# A helical minibinder against NusA

The target is the probable transcription termination protein NusA, or possibly one domain of it.

Target sequence: MGVTLDDDARQYLAAFEDVTGVDGRDCLVTGGDGDDDRHARSNVAVSRSQSRSNSNSNSNSGSGERDRRNGAASAASEKRLLIVVANGRMGEAIGPDGRTVKRFEDRVGMPVRLVEDADDPATFVANALAPAAVYNVTISENEDTVAYVEVADEDRGVAIGSNGRTIEAARRLAERHFDVDDVQLI

Starting binder sequence: MREFAREMARAFRRRMRQLRRLRRRGEGEAEAIRYARSMGPWELRRLYREYPRDRRYIRRLIRRLRRQ

A model of the two together, with the target as the first chain:
């Protein structure tokens, strides 16, 4: 339910409020070599390489060349901020033509994604997939808690985001804020 | 580089294109209202502000959402 903020997150949120005038409720750094180790897929490409080649198939770690091979994974591995914004304040935080959030990005030197806070998991998941048009979210609580999301057909790519970054951010935040185990597009 | 702000701009262009497409269909109004309902108030307000030639249509959708 509530989340705990570390010192770096508190500093980013202070800067966010200073630039935007809007309360930030949470801040995560994602991407790169990663503070998001919870995700089953955060290392999918690496895992597949490992499982396929296991270039240590003879257990030699000195040939860790494959662990460097993926520098070309590029901008997808670049660090980003996720900021959860107080309910009702998204438009203000983004600003006209996105100028306000761009000023904040310039201030912190990295790309920023904003997600509007919500009191319930279905609304929160829909907010995390903005700007995709979400028609419905159903929370299923069988063995795992899964949010099933219906988006407009033309917005499925938007909901997934480049290299899956949008839906992975939604998964991470939904787990963190509401203990939702997965988010799936139907 | 810029990600979120540009992604939002592209999405709003797509949204307006889709709403215009639905307006042209004679039977597209129910779908247009459903599509507009999937947006938050700030998103509709942004469309209204940024697309002055479509303001009458966007306002009509907003009124229809209130009557639902």

All structures and binding outcomes here are computer predictions, not measurements. The binder has 68 residues, so any higher residue number belongs to the target.

The starting design sits on NusA through three helices. On helix 1, F4 rests against target I94, R113 and L114, E7 pairs with R113, and M8, A11 and R15 gather around the target loop at P131. Helix 2 lays R34, Y35 and S38 along target A133 and Y135. From helix 3, W42 covers target M90, G91 and I94.

## Helix 1 and the polar rim

The first mutant is E3Q/Q18E/R34Y. Binder E3 grazes E105, Q18 hydrogen-bonds to E154, and R34 lies against Y135 while pairing with E150. The mutant is predicted to perform far worse than the starting design, and the model cannot place it reliably. Putting an acid near E154 while removing the partner of E150 may be responsible, though neither edit is isolated.

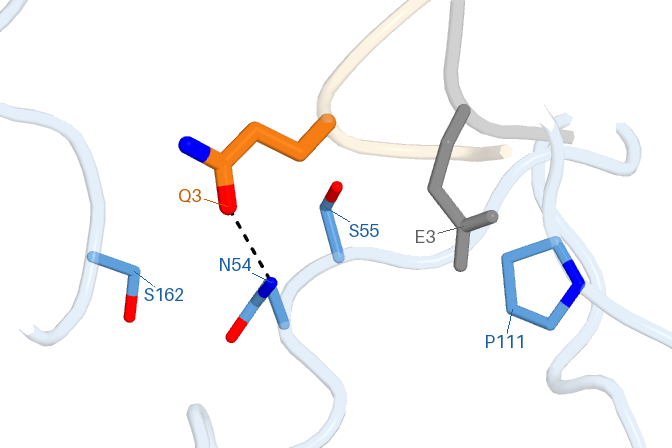
E3Q with target N54, S55, P111 and S162; in the close-ups the old side chain is gray, the new one orange and the target's residues blue. These views use one predicted model apiece and draw its polar contacts as dashes; a bond that most other predictions lack is treated as absent in the text.

F4V/E7Q/R49V changes the ring that meets I94, R113 and L114, the acid paired with R113, and an arginine with no lasting contact. Predicted binding deteriorates sharply, again without a trustworthy pose. Valine probably cannot fill the ring's space, and glutamine lacks the charge for a salt bridge.

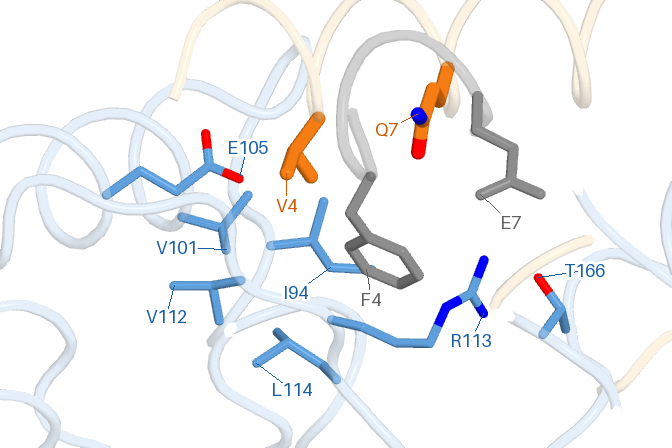
F4V and E7Q, laid onto the earlier design's pose, with target I94, R113 and L114.

In E3R/R34K/R46M, binder E3 and R46 start out only brushing E105 and I94, while R34 holds Y135 and E150. These edits preserve predicted binding, and are not kept. R3 forms a salt bridge with E105 and M46 takes over G91 from W42, but the shorter K34 finds no regular partner. The gains and losses may cancel.

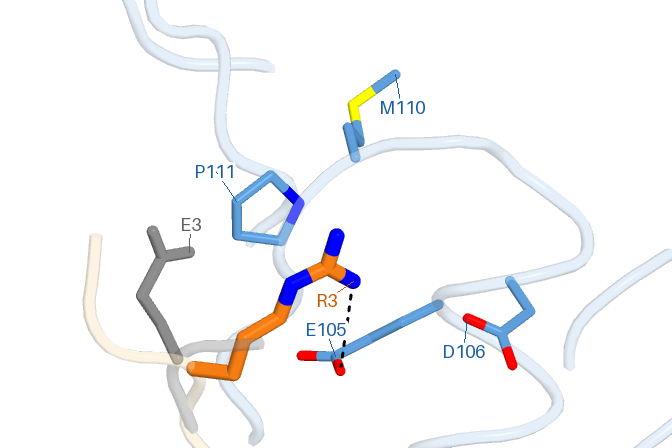
E3R with target E105, D106, M110 and P111.

## The P131 loop and the strand beside it

M8T/S38A alters a methionine resting on P131 and a serine against A133 and Y135. The computed outcome is a large gain, making this the best design so far. T8 touches I94, and A38 settles against A133, V134 and Y135, with a backbone-to-backbone hydrogen bond to V134. Binder R15 gains a salt bridge to D155, and E50 no longer sits near the like-charged D97. Dropping the serine hydroxyl may let helix 2 approach more closely, but the edits share the credit.

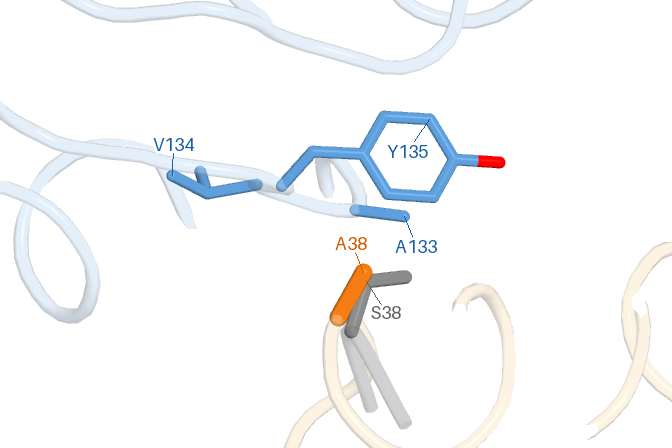
S38A with target A133, V134 and Y135.

R2S/E43V replaces two binder residues with no persistent target contact. Set against the best design so far, the mutant is predicted to bind much more weakly. S2 meets K102 and hydrogen-bonds to E105, E3 pairs with R80, and V43 stays unengaged. T8 leaves I94 and R46 loses its hydrogen bond to the G91 backbone, but the contacts hardly explain so large a drop.

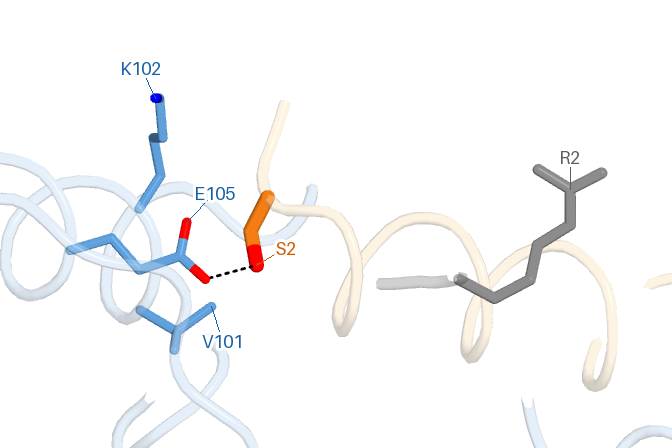
R2S, with the old binder laid onto the new pose, beside target V101, K102 and E105.

Next is E7I/A9L/Q18R. Binder E7 pairs with R113 and touches P131, A9 lies against D97, and Q18 now only skims E154. The mutant performs far worse in the prediction. I7 meets P131 and V158, L9 stays at D97, and R18 pairs with E154. Losing the salt bridge to R113 is a plausible cost that the new contacts do not repay.

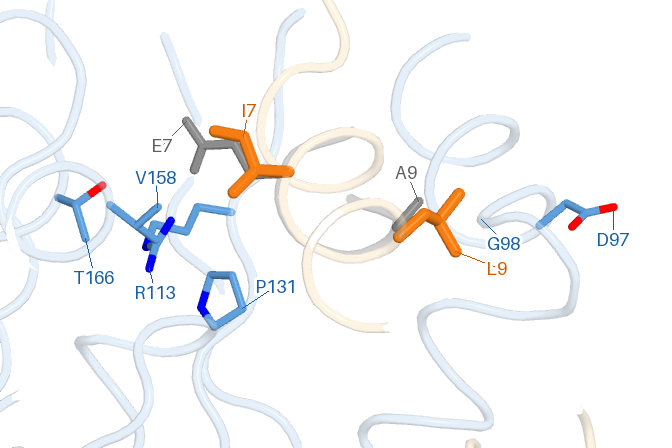
E7I and A9L with target D97, R113, P131 and V158.

F4W/E7K enlarges a ring now surrounded by M90, I94, R113, L114 and P131, and reverses the charge facing R113. Modelled binding falls steeply, and no dependable pose emerges. Tryptophan may be too bulky, and lysine would be expected to repel R113.

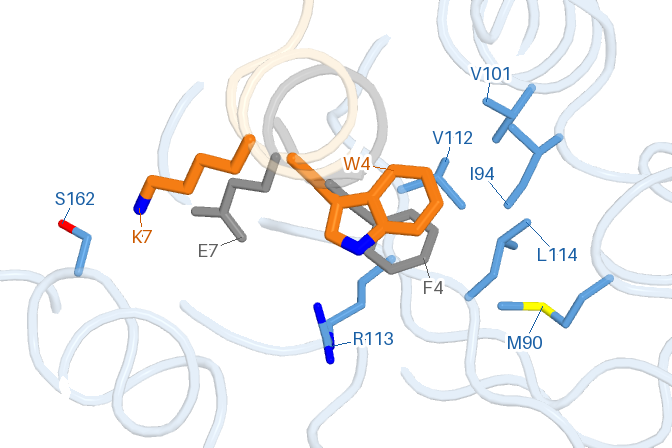
F4W and E7K with target M90, I94, R113 and L114.

R2S/R15H/E43V revisits the two unengaged residues and also replaces R15, which bonds to the P131 backbone and pairs with D155. Together the edits tighten predicted binding, and all are carried forward. H15 keeps the backbone hydrogen bond without the salt bridge, and S2 again meets K102 and E105. V43 now reaches P131, A11 meets V158, and W42 shifts from G91 to A130. Only R15H separates this mutant from R2S/E43V, so histidine makes the difference in this background, perhaps by letting the helices close around the loop.

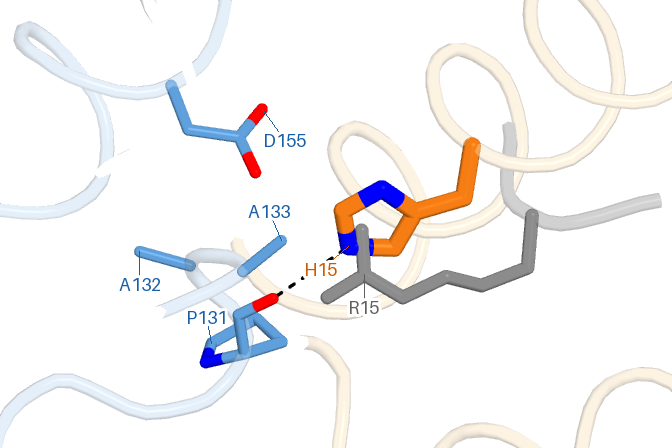
R15H with target P131, A132, A133 and D155.

E3L/H15E/V43F changes an acid now paired with R80 and R165, along with two of the residues holding P131. The predicted result is a heavy loss, with the binder's position left uncertain. Leucine cannot form those salt bridges, glutamate cannot normally donate a hydrogen bond to the loop backbone, and phenylalanine may crowd the proline.

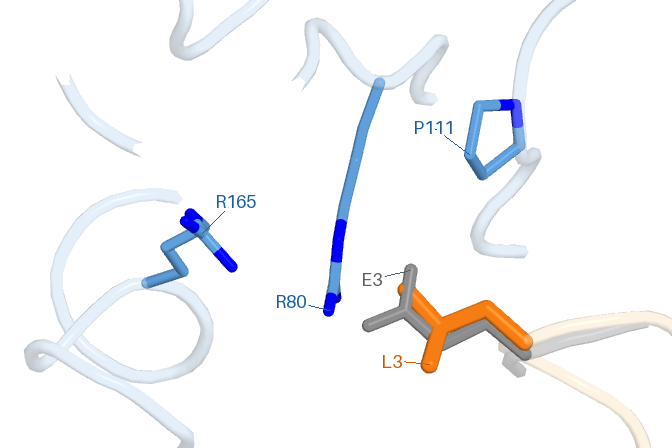
E3L with target R80, P111 and R165.

## The I94 patch and the Y135 strand

F4Y/A38P modifies the ring against M90, I94, R113 and L114, and the alanine bonded to the V134 backbone. This mutant is expected to bind far more weakly than the best design so far, and has no convincing pose. Proline lacks an amide hydrogen and distorts helices, so it is a likely culprit, though tyrosine may contribute.

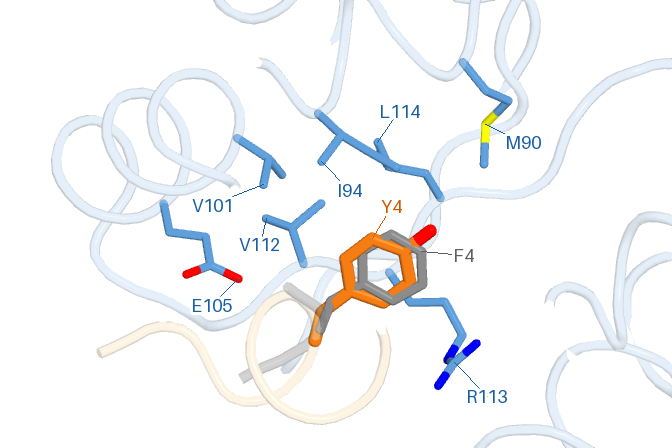
F4Y with target M90, I94, R113 and L114.

In H15Y/Y35H, the outgoing histidine bonds to the P131 backbone and the outgoing tyrosine leans on A133. The mutant is predicted to perform much worse. Y15 hydrogen-bonds to the backbone of P131 and A133, and H35 to Y135. However, binder A11, W42 and V43 lose V158, A130 and P131 respectively, suggesting that the new hydrogen bonds come at the cost of close nonpolar packing.

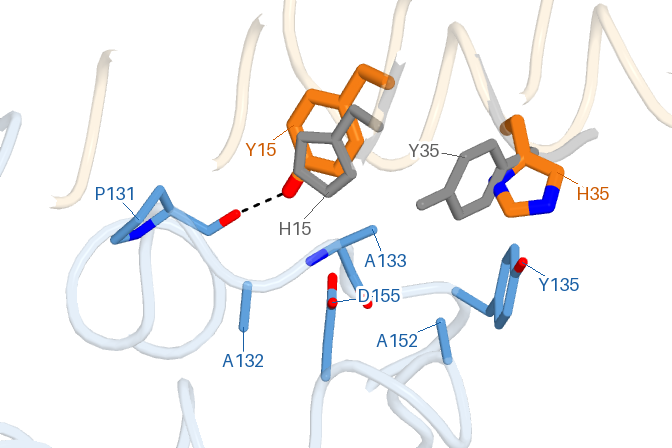
H15Y and Y35H with target P131, A133 and Y135.

F12Y/Q18K/Y35T changes light contacts with P131 and E154, plus the ring on A133. Computed binding deteriorates markedly. K18 pairs with E154 and hydrogen-bonds to Y135, but Y12 is unengaged and T35 scarcely reaches Y135. Binder W42, V43 and R46 lose A130, P131 and the G95 backbone, so a loosened helix 3 may outweigh the new salt bridge.

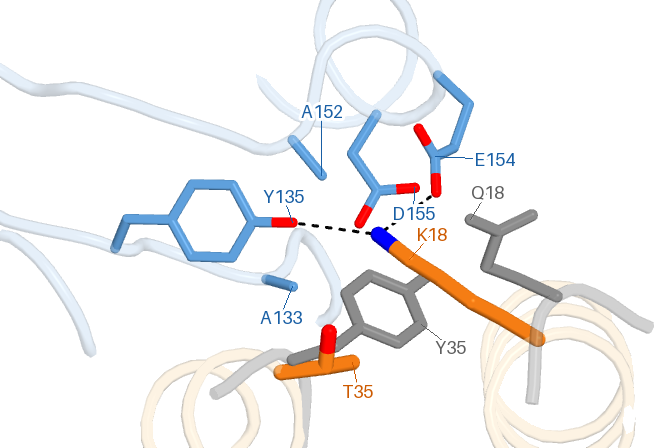
Y35T and Q18K with target A133, Y135 and E154.

## The middle of helix 1 and the face of helix 2

T8L/Q18R replaces a threonine now against P131 and the glutamine that skims E154. The edits strengthen predicted binding, and this becomes the best design so far. L8 spans I94 and P131, R18 lies along E154 in a salt bridge, and R46 gains I94, although F4 leaves M90. Leucine plausibly fills a nonpolar gap while arginine complements the acidic rim. Q18R also appeared in the much weaker E7I/A9L/Q18R, so it is no guarantee by itself.

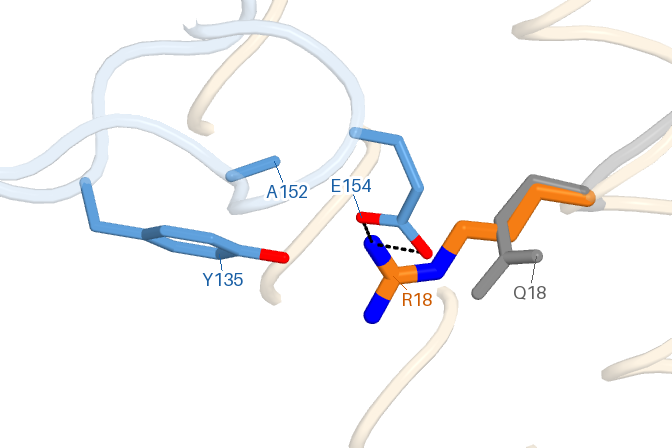
Q18R with target Y135, A152 and E154.

Y35L/M39L swaps a ring touching A133 and A152, and a methionine just within reach of A133. The predicted outcome is a wash, and the edits are set aside. L35 makes only glancing contact, but L39 sits against A133 and R18 adds a salt bridge to D155. These may offset helix 3 losing contacts with A130, P131 and I94.

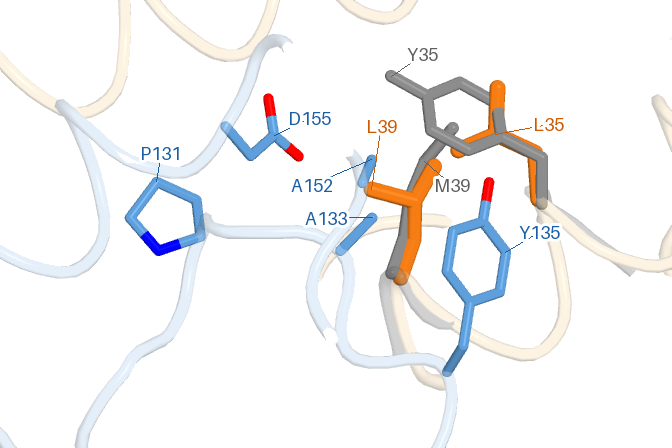
Y35L and M39L with target P131, A133, Y135 and A152.

## The face around R113 and L114

F4Y/R64L changes the ring on I94, R113 and L114, and a helix 4 arginine with no regular target contact. The mutant is predicted to bind far more weakly, and cannot be positioned with confidence. The contacts do not reveal whether the added hydroxyl or an effect on the binder's fold is responsible.

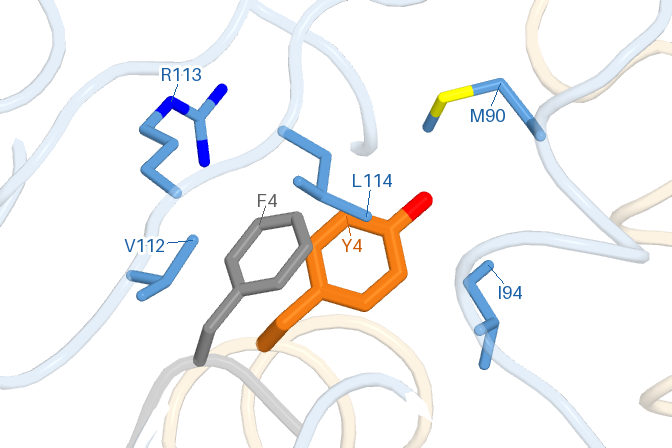
F4Y with target M90, I94, V112, R113 and L114.

E7R/L8Y/R14Q alters the partner of R113, the leucine between I94 and P131, and an arginine grazing E154 and V158. In the model it performs far worse than the best design so far. R7 hydrogen-bonds to T166 and the A130 backbone, Y8 keeps the leucine's partners and also bonds to A130, and Q14 reaches the E154 backbone. Yet R7 sits beside R113 and binder E50 approaches D97, so like-charge repulsion probably outweighs those bonds.

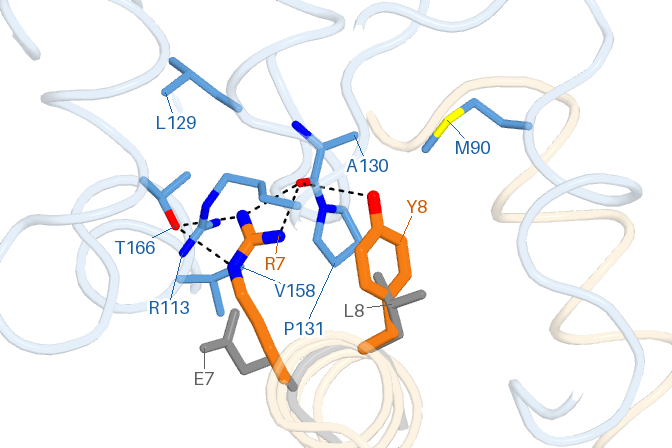
E7R and L8Y with target R113, A130, P131 and T166.

F4H/Y35S replaces the aromatic residues on the I94 patch and on A133 and A152. Predicted binding deteriorates. H4 stays against R113 and L114 and hydrogen-bonds to the L114 backbone, but lets go of I94, while S35 only brushes Y135. Reduced nonpolar burial is a reasonable explanation, and E50 again nears D97.

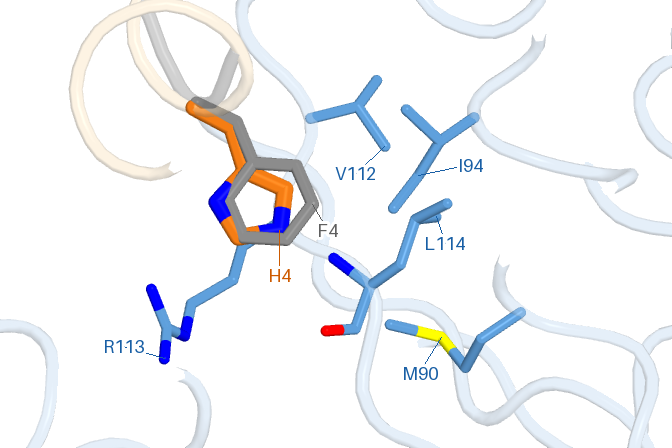
F4H with target I94, R113 and L114.

F4Y/R56A changes the same ring on I94, R113 and L114, together with another unengaged helix 4 arginine. The edits leave predicted binding about level, and are not adopted. Y4 trades I94 for a hydrogen bond to the L114 backbone, and A56 stays clear of the target. Tyrosine can therefore be accommodated, which suggests the earlier F4Y losses depended on the accompanying edits.

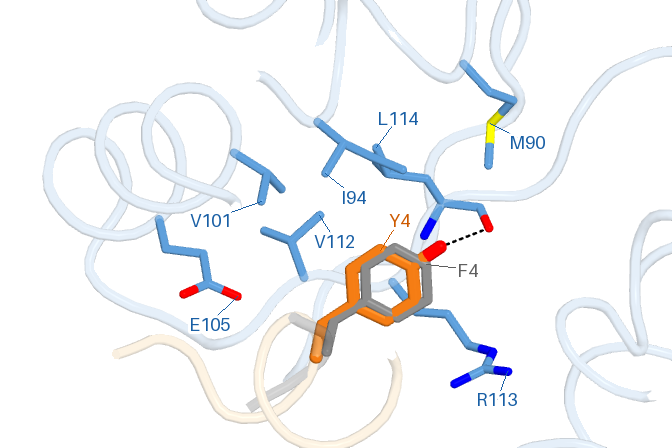
F4Y with target I94, V101, E105, R113 and L114.

## What NusA wants from a binder

The best design overall carries R2S/M8L/R15H/Q18R/S38A/E43V. It has a confidently modelled interface and is predicted to bind far better than the start.

Final binder sequence: MSEFARELARAFRRHMRRLRRLRRRGEGEAEAIRYARAMGPWVLRRLYREYPRDRRYIRRLIRRLRRQ

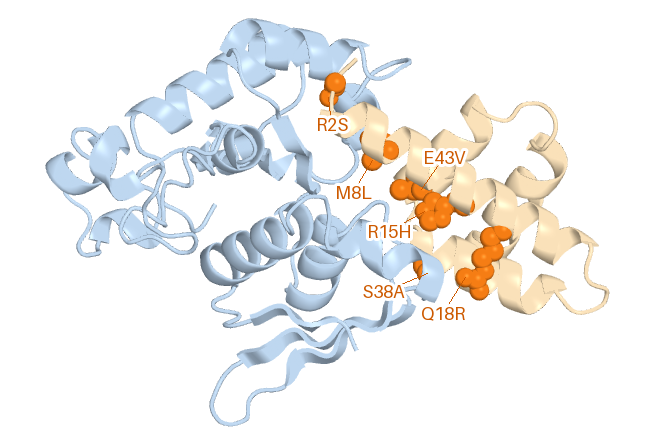
The whole final complex, with the target pale blue, the binder pale orange and the side chains that differ from the start as orange spheres.

The predictions favor close nonpolar packing around target I94 and P131, supplied by binder F4, L8, A11, W42 and V43. Position 4 suits phenylalanine, with tyrosine tolerated in one setting. Position 15 favors a compact hydrogen-bond donor, histidine, toward the P131 backbone. Along the Y135 strand, the favored arrangement is a small alanine at 38, allowing backbone contact with V134, and substantial nonpolar bulk at 35.

Around this core, the predictions favor matched charges: binder E7 against R113, E3 near R80 and R165, R18 against E154, and R34 against E150. Every mutant that replaces E7 is predicted to bind far worse, whereas positions 3 and 34 appear more forgiving.

Most edits are tested in combination, so the cautions are inferences. The predictions argue against a positive charge at 7, proline at 38, small polar residues at 35, and extra hydrogen bonds gained at the expense of packing around the P131 loop.